Researcher: How does the starting design, a 63-residue minibinder, sit on its target, a DUF1493 family protein from Bacteroidota?

Target: MEDLKFEMLISFIRGEIGEFHLEIKKDTLIEDELGVTGDDGIELICNYSKQFNVDITDFKFDKYFYPEPGIFNALKKTISPIRINDLYNGMINGKLL

Starting design: SNNSPQAEENKRIQDIIFDIIVKILKTIMAIRGLGDDSEETERTIEILYEIKFLLLKIYRALA

Predicted structure:
């Protein structure tokens, strides 16, 4: 019954971020709950695309990940949420939006 | 077998393209970290995304 793709994704995420104790579910927020921001977000998504052969051509990184802390980057802190389920669907569909 | 010099070269080119894509994305995020919302900055980011798109097409074509 359990989805092998989902289990492979979770194992990949834990290996990438070094987190083996936190509960990770489909609704888990990658940035706000797993702490993946900036360059770490780029590394995660690029490695995910390579590992699972997922097309990221149309994925706009700066809409989903906070940039590195900059000097006065306080006024536009609303980013679009990205969850584990979005990556899971990307594996199913072959493309991340 | 596909151990030909061409196949080995294609893999090497793919690795280079992947590294360039990562650098482009890190550049976009660094630019966003500066907080400049000018139209010139937005156009620069659009061009960087267009380059990423083209590189991904080449990457897949070498598979």
């Amino acid at each position: 019954m359990e989805d092998l793709k989902f289990e492979m994704l979770i194992s990949f995420i834990r290996g990438e971020i070094g987190e083996f104790h936190l509960e990770i579910k489909k609704d888990t927020l990658i940035e706000d709950e797993l702490g993946v921001t900036g360059d770490d977000g780029i590394e995660l998504i690029c490695n995910y695309s390579k590992q699972f052969n997922v097309d990221i051509t149309d994925f706009k990184f700066d809409k989903y990940f906070y940039p590195e802390p900059g000097i006065f980057n306080a006024l536009k802190k609303t980013i679009s949420p990205i969850r584990i389920n979005d990556l899971y669907n990307g594996m199913i569909n072959g493309k991340l939006l | 077998s596909n151990n030909s010099p061409q196949a080995e070269e294609n893999k090497r080119i793919q690795d280079i393209i992947f590294d360039i894509i990562v650098k482009i994305l890190k550049t976009i995020m660094a630019i966003r970290g500066l907080g400049d919302d000018s139209e010139e900055t937005e156009r620069t980011i659009e061009i960087l995304y267009e380059i990423k798109f083209l590189l991904l097409k080449i990457y897949r074509a070498l598979a």

Modeller: Every structure and binding effect I describe is computed, not measured. On the binder's first helix, F18 and V22 cover target C46, while L25 and M29 meet target I42. Binder K26 and R32 form salt bridges with target E43 and D62, respectively. The second helix runs along the target's D55 to D62 stretch. This design is our initial running best.

Researcher: Is a design with F18W and L25V expected to keep, gain or lose binding?

Modeller: Likely to keep it. Tryptophan still rests against target C46 and K50, and the smaller valine still reaches target I42 and F61. Neither change is carried forward.

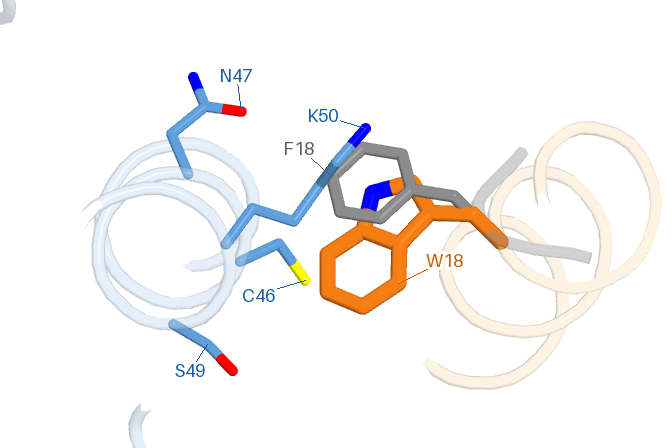
F18W beside target C46 and K50, with the old side chain gray, the new one orange and target residues blue. Only one of the repeated predictions is pictured each time, with dashes for its possible hydrogen bonds; the discussion ignores those that don't recur across predictions.

Researcher: Would R32N make the binder worse or better?

Modeller: Worse, in the prediction. Arginine lies against target P67 and pairs with target D62. The variant cannot be placed reliably, but a short, neutral asparagine cannot supply that salt bridge.

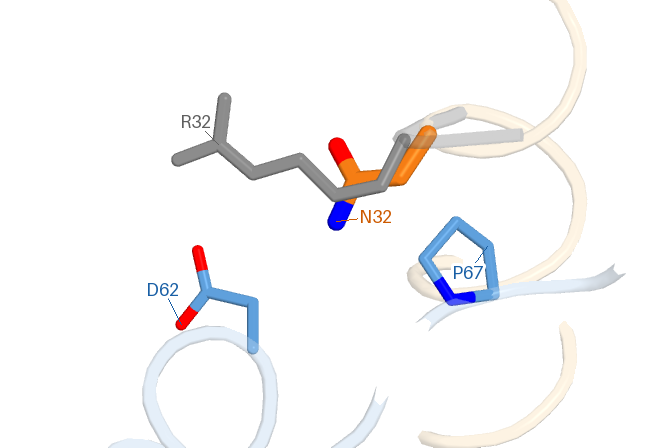
R32N with target D62 and P67.

Researcher: Suppose someone swaps in R60Y, on the second helix. Is that an upgrade?

Modeller: Yes, a predicted upgrade. Tyrosine gives up the salt bridge to target D55, but lies against D55 and T57 and hydrogen-bonds to the target's I56 backbone. A ring with a hydroxyl seems to suit this loop. R60Y joins the running best.

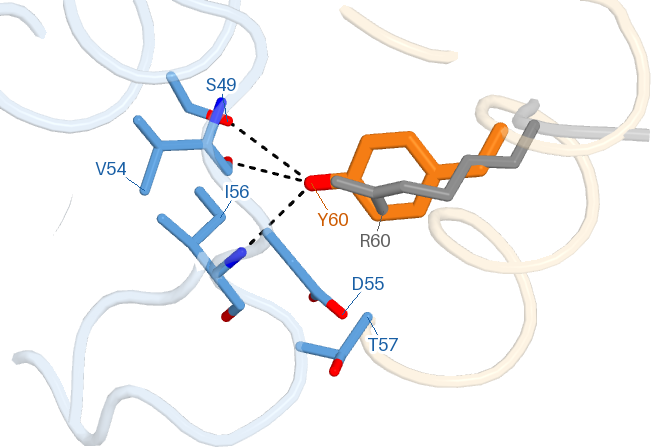
R60Y with target D55, I56 and T57.

Researcher: Tighter or looser binding after L25I and R32H?

Modeller: Looser, as modelled, with no dependable pose. Mostly neutral histidine may replace arginine poorly at target D62, though isoleucine could also fit less well at target I42 and F61.

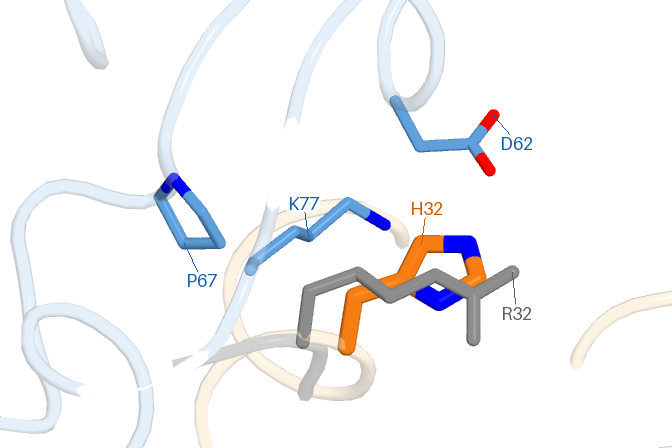
R32H with target D62, P67 and K77.

Researcher: Would it bind better or worse after G33S and Y60R?

Modeller: Worse, by the prediction. Serine makes fuller contact than glycine around target P67 and E68. Arginine touches target D55 but loses tyrosine's hold on target I56 and T57, the likelier cause since it undoes the earlier gain.

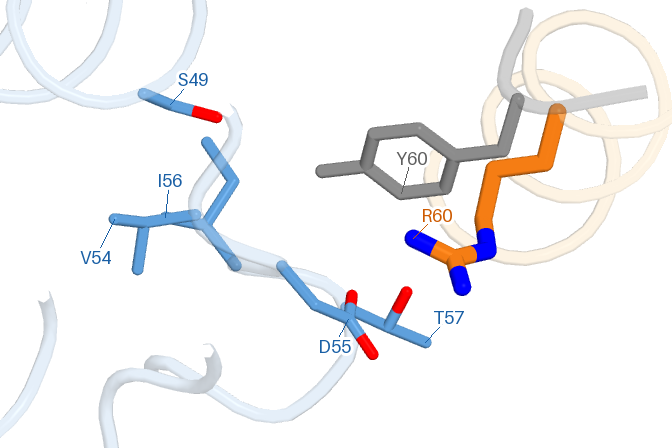
Y60R with target D55, I56 and T57.

Researcher: What's the predicted effect of F18L?

Modeller: Negative. Phenylalanine spans target C46 and K50, whereas leucine reaches only K50. Covering the nonpolar cysteine probably matters.

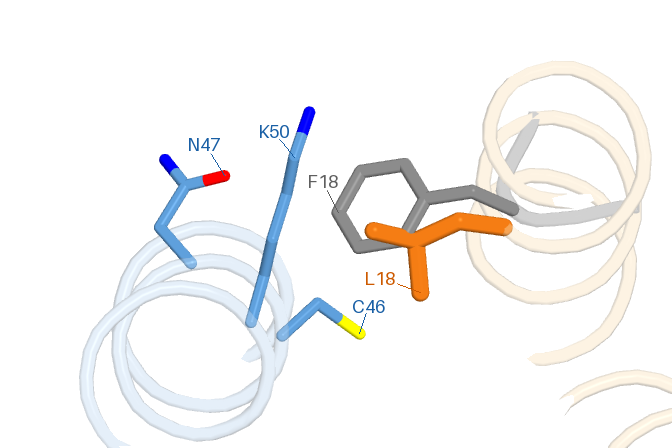
F18L with target C46, N47 and K50.

Researcher: Should F18D with K52M keep, gain or lose binding?

Modeller: It is expected to lose binding, and its placement is uncertain. Aspartate puts a charge where a ring covered target C46, and methionine cannot make lysine's hydrogen bonds to the target's I56 and T57 backbone. Their effects aren't separated here.

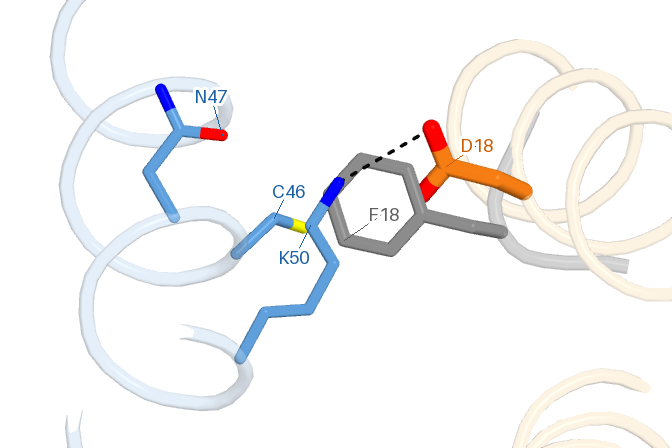
F18D with target C46, N47 and K50.

Researcher: Hypothetically, would R32Y and K52R make binding worse or better?

Modeller: Far worse, as computed. Tyrosine removes the charge facing target D62, and arginine adds bulk beside target I56 and T57. Without a trustworthy pose, either explanation is tentative.

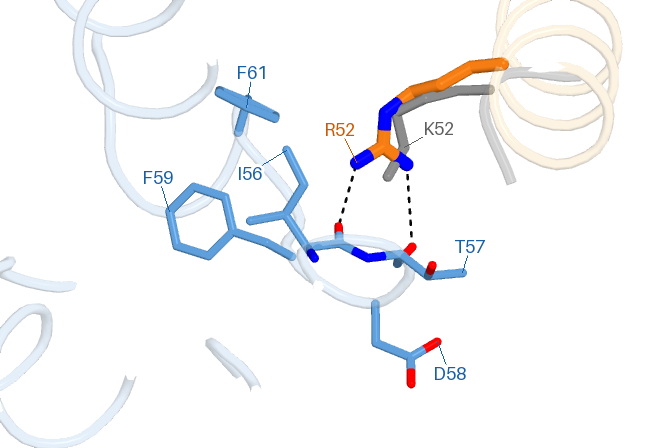
K52R with target I56, T57 and F59.

Researcher: Would M29D with F53L be an upgrade?

Modeller: No, a large predicted downgrade, with no settled pose. Methionine nestles among target I42, F65 and P67, where burying aspartate would probably be costly, especially near target D62. Losing the ring against target T57 may contribute.

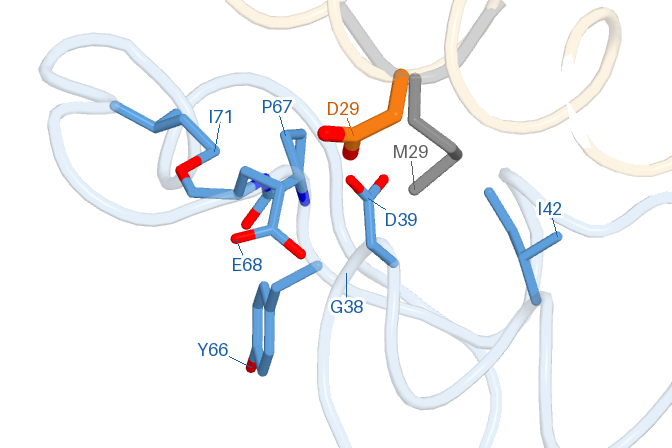
M29D laid onto the earlier design's pose, with target I42, Y66 and P67.

Researcher: Tighter or looser after N2P and K52V?

Modeller: Much tighter, in the prediction, and both enter the running best. Binder position 2 has no lasting target contact before or after. Valine drops lysine's hydrogen bonds to the target's I56 and T57 backbone, and binder D15 loses its salt bridge to target K50. The contacts don't explain this gain.

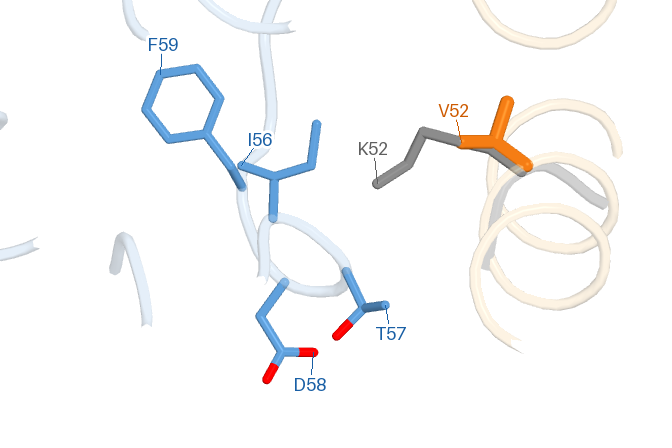
K52V with target I56, T57 and D58.

Researcher: Would it bind better or worse with F18W and L25Y?

Modeller: Far worse, as modelled. Tyrosine keeps target I42 and F61 and also reaches C46 and I56, while binder K26 loses its packing against target E43. Tryptophan keeps phenylalanine's contacts and is tolerated alongside L25V, so I suspect tyrosine is too large or polar for this hydrophobic patch.

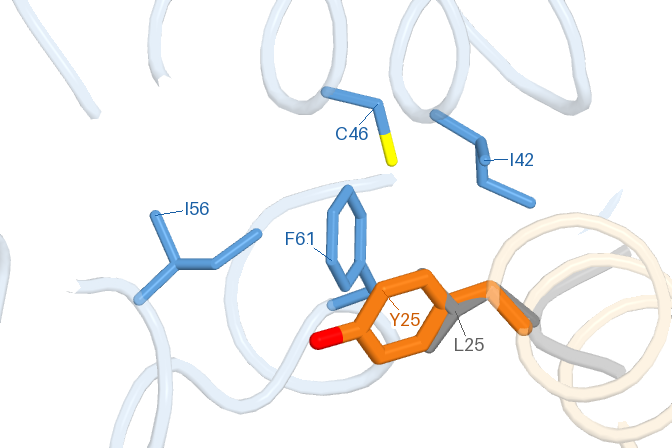
L25Y with target I42, C46, I56 and F61.

Researcher: What's the expected effect of K26R with R32P?

Modeller: Strongly negative. Binder R26 adds a salt bridge to target D39, but proline only grazes target D62, and binder V22 shifts from target C46 to I42. Proline removes a charge and tends to distort helices, which may outweigh the new pairing.

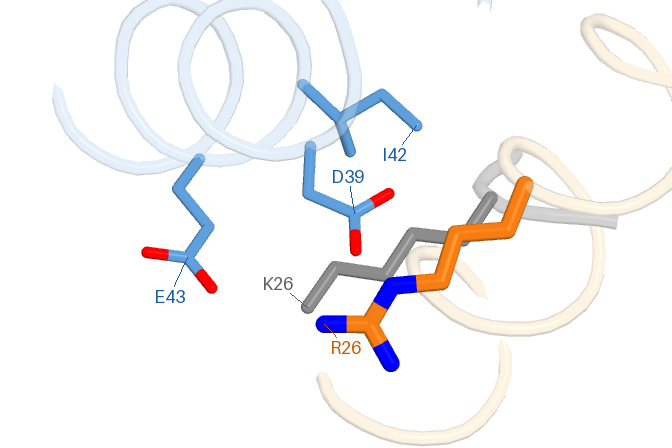
K26R with target D39, I42 and E43.

Researcher: Is I28R with F53K expected to keep, gain or lose binding?

Modeller: Likely to gain, and both join the running best. Arginine turns a packing contact with target D62 into a salt bridge, while lysine maintains contact with target T57. Binder M29 trades target F61 and D62 for G38 and Y66. Positive charge plausibly suits this acidic surface, though neither change can take the credit alone.

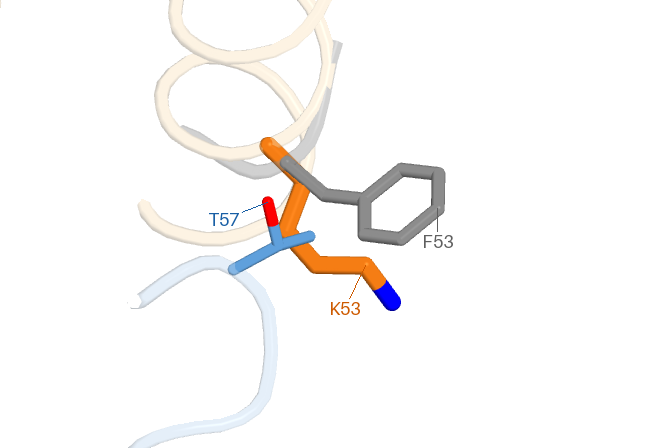
F53K with target T57.

Researcher: Would S1N and F18M make it worse or better?

Modeller: Neither, by the prediction, so the running best stands. Binder position 1 still makes no persistent contact. Methionine lets go of target N47 and K50 but retains C46, which may be why it is tolerated where leucine is not.

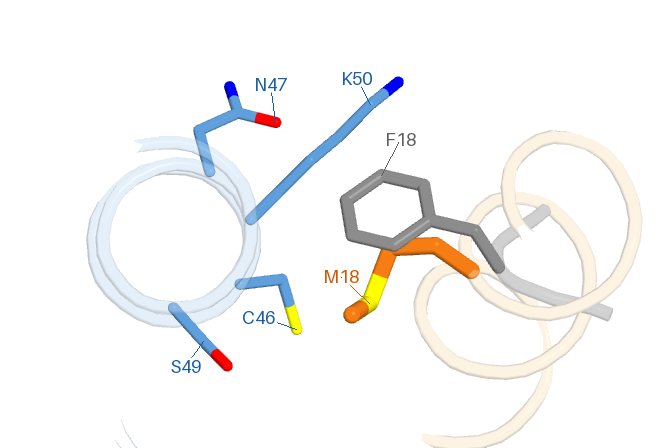
F18M with target C46, N47 and K50.

Researcher: Suppose F18Y and Y59A go in. An upgrade?

Modeller: No, a computed downgrade. The new tyrosine hydrogen-bonds to target S49, while binder Y60 loses its bonds to target S49 and the V54 backbone and gains one to D55. The tyrosines may compete, although alanine also removes a glancing contact with target K50.

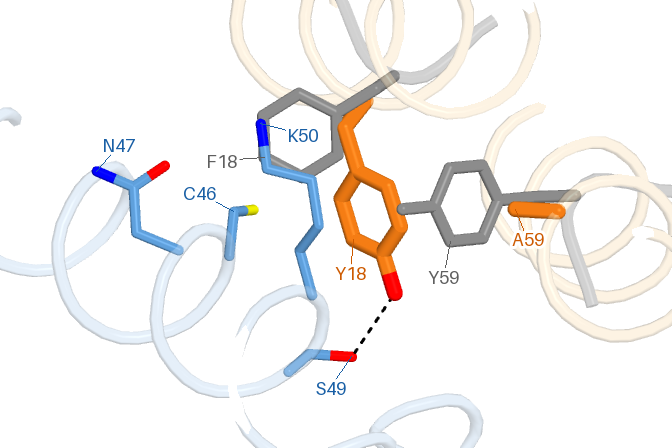
F18Y and Y59A with target C46, S49 and K50.

Researcher: Tighter or looser after R32N and L56F?

Modeller: Much looser, as predicted. Asparagine loses the salt bridge to target D62 and the contact with target Y66, echoing its earlier result. Phenylalanine meets target I56 and T57, as leucine does.

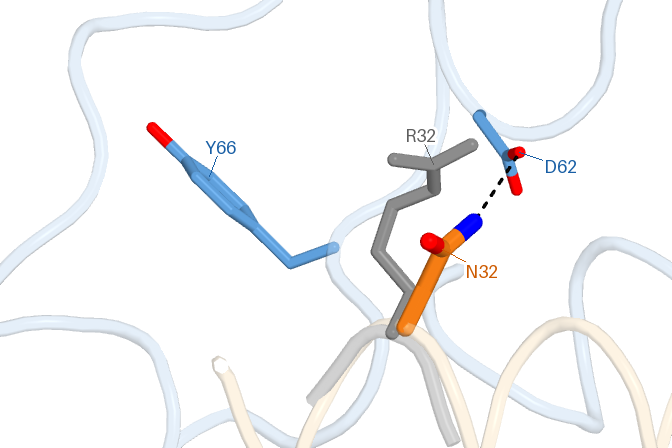
R32N with target D62 and Y66.

Researcher: Better or worse with L56F and Y59F?

Modeller: Worse, as modelled. Binder position 56 keeps target I56 and T57, and removing the hydroxyl at binder position 59 loses only a faint touch on target K50. The contacts offer little explanation.

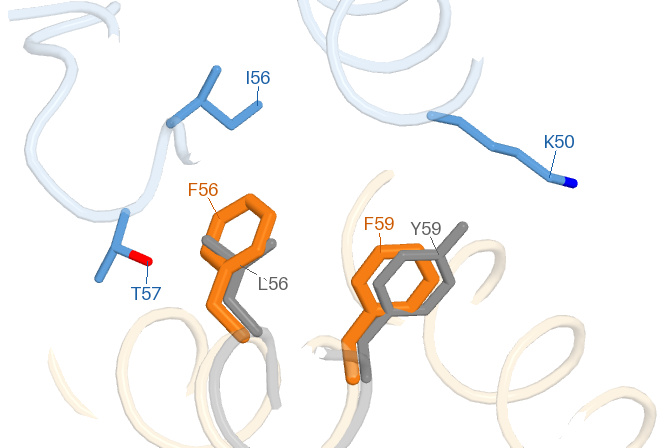
L56F and Y59F with target K50, I56 and T57.

Researcher: What's the computed effect of R28Y with R32N?

Modeller: Strongly negative. Both new side chains hydrogen-bond to target D62, but the salt bridges disappear, and binder M29 leaves target G38, Y66 and P67 for F61 and D62. Neutral hydrogen bonds appear to be a poor substitute for charge here.

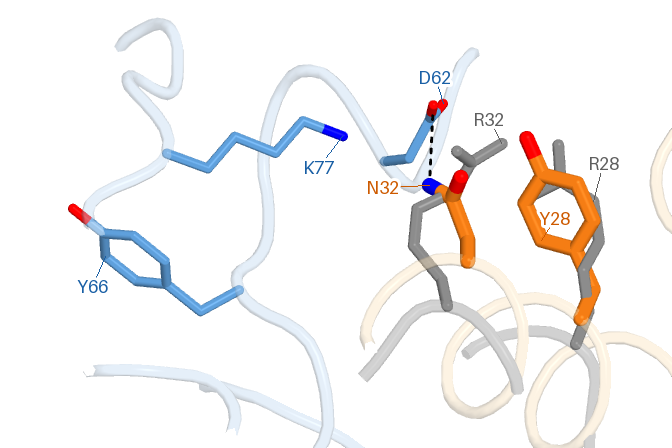
R32N and R28Y with target D62, Y66 and K77.

Researcher: Is L56F alone expected to keep, gain or lose binding?

Modeller: Likely to lose it. The ring still meets target I56 and T57, while binder F18 loses target N47. Its bulk may disturb the fit, and probably contributes to both earlier losses involving L56F.

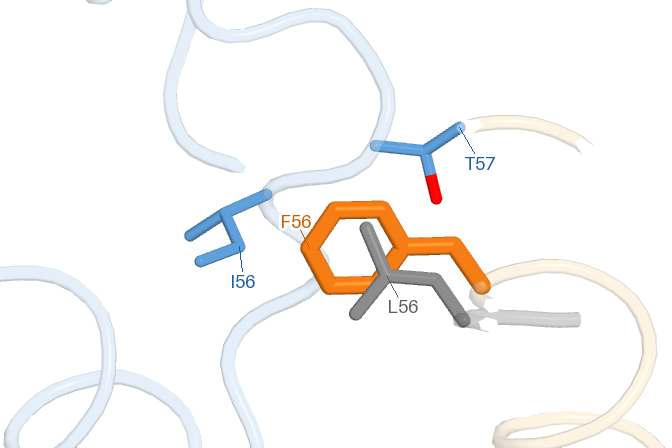
L56F with target I56 and T57.

Researcher: Which design is best overall?

Modeller: The one carrying N2P, I28R, K52V, F53K and R60Y. It is predicted to bind far better than the start, with a confidently modelled interface.

Its sequence: SPNSPQAEENKRIQDIIFDIIVKILKTRMAIRGLGDDSEETERTIEILYEIVKLLLKIYYALA

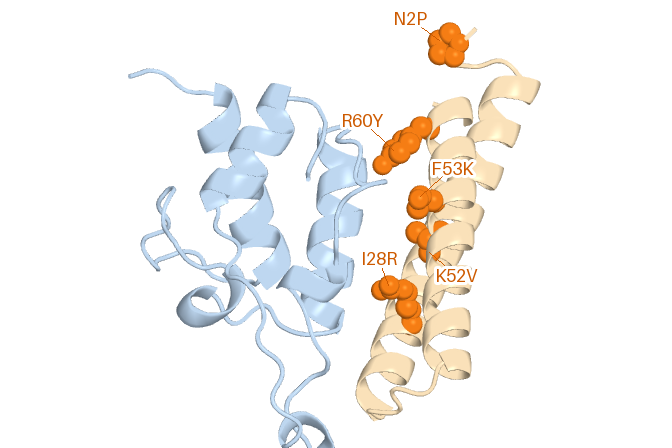
The final complex, with the target pale blue, the binder pale orange and side chains that differ from the start as orange spheres.

Researcher: What does this target want from a binder?

Modeller: On the first helix, the predictions favor a nonpolar center flanked by positive charge. Binder F18 and V22 cover target C46, with methionine also tolerated at 18, while binder L25 and M29 occupy the patch around target I42. Binder K26 pairs with target E43, and binder R28 and R32 with target D62. Every design replacing R32 fares worse.

On the second helix, they favor leucine at 56 and tyrosine at 60 against the target's V54 to T57 loop, with binder Y49 bonding to the target backbone nearby. Binder V52 and K53 are favored too, though their support, like R28's, comes only from paired changes.

They argue against leucine at binder position 18, phenylalanine at 56 and losing the charge at 32. Less directly, they also disfavor aspartate at 18 or 29 and tyrosine at 18 or 25.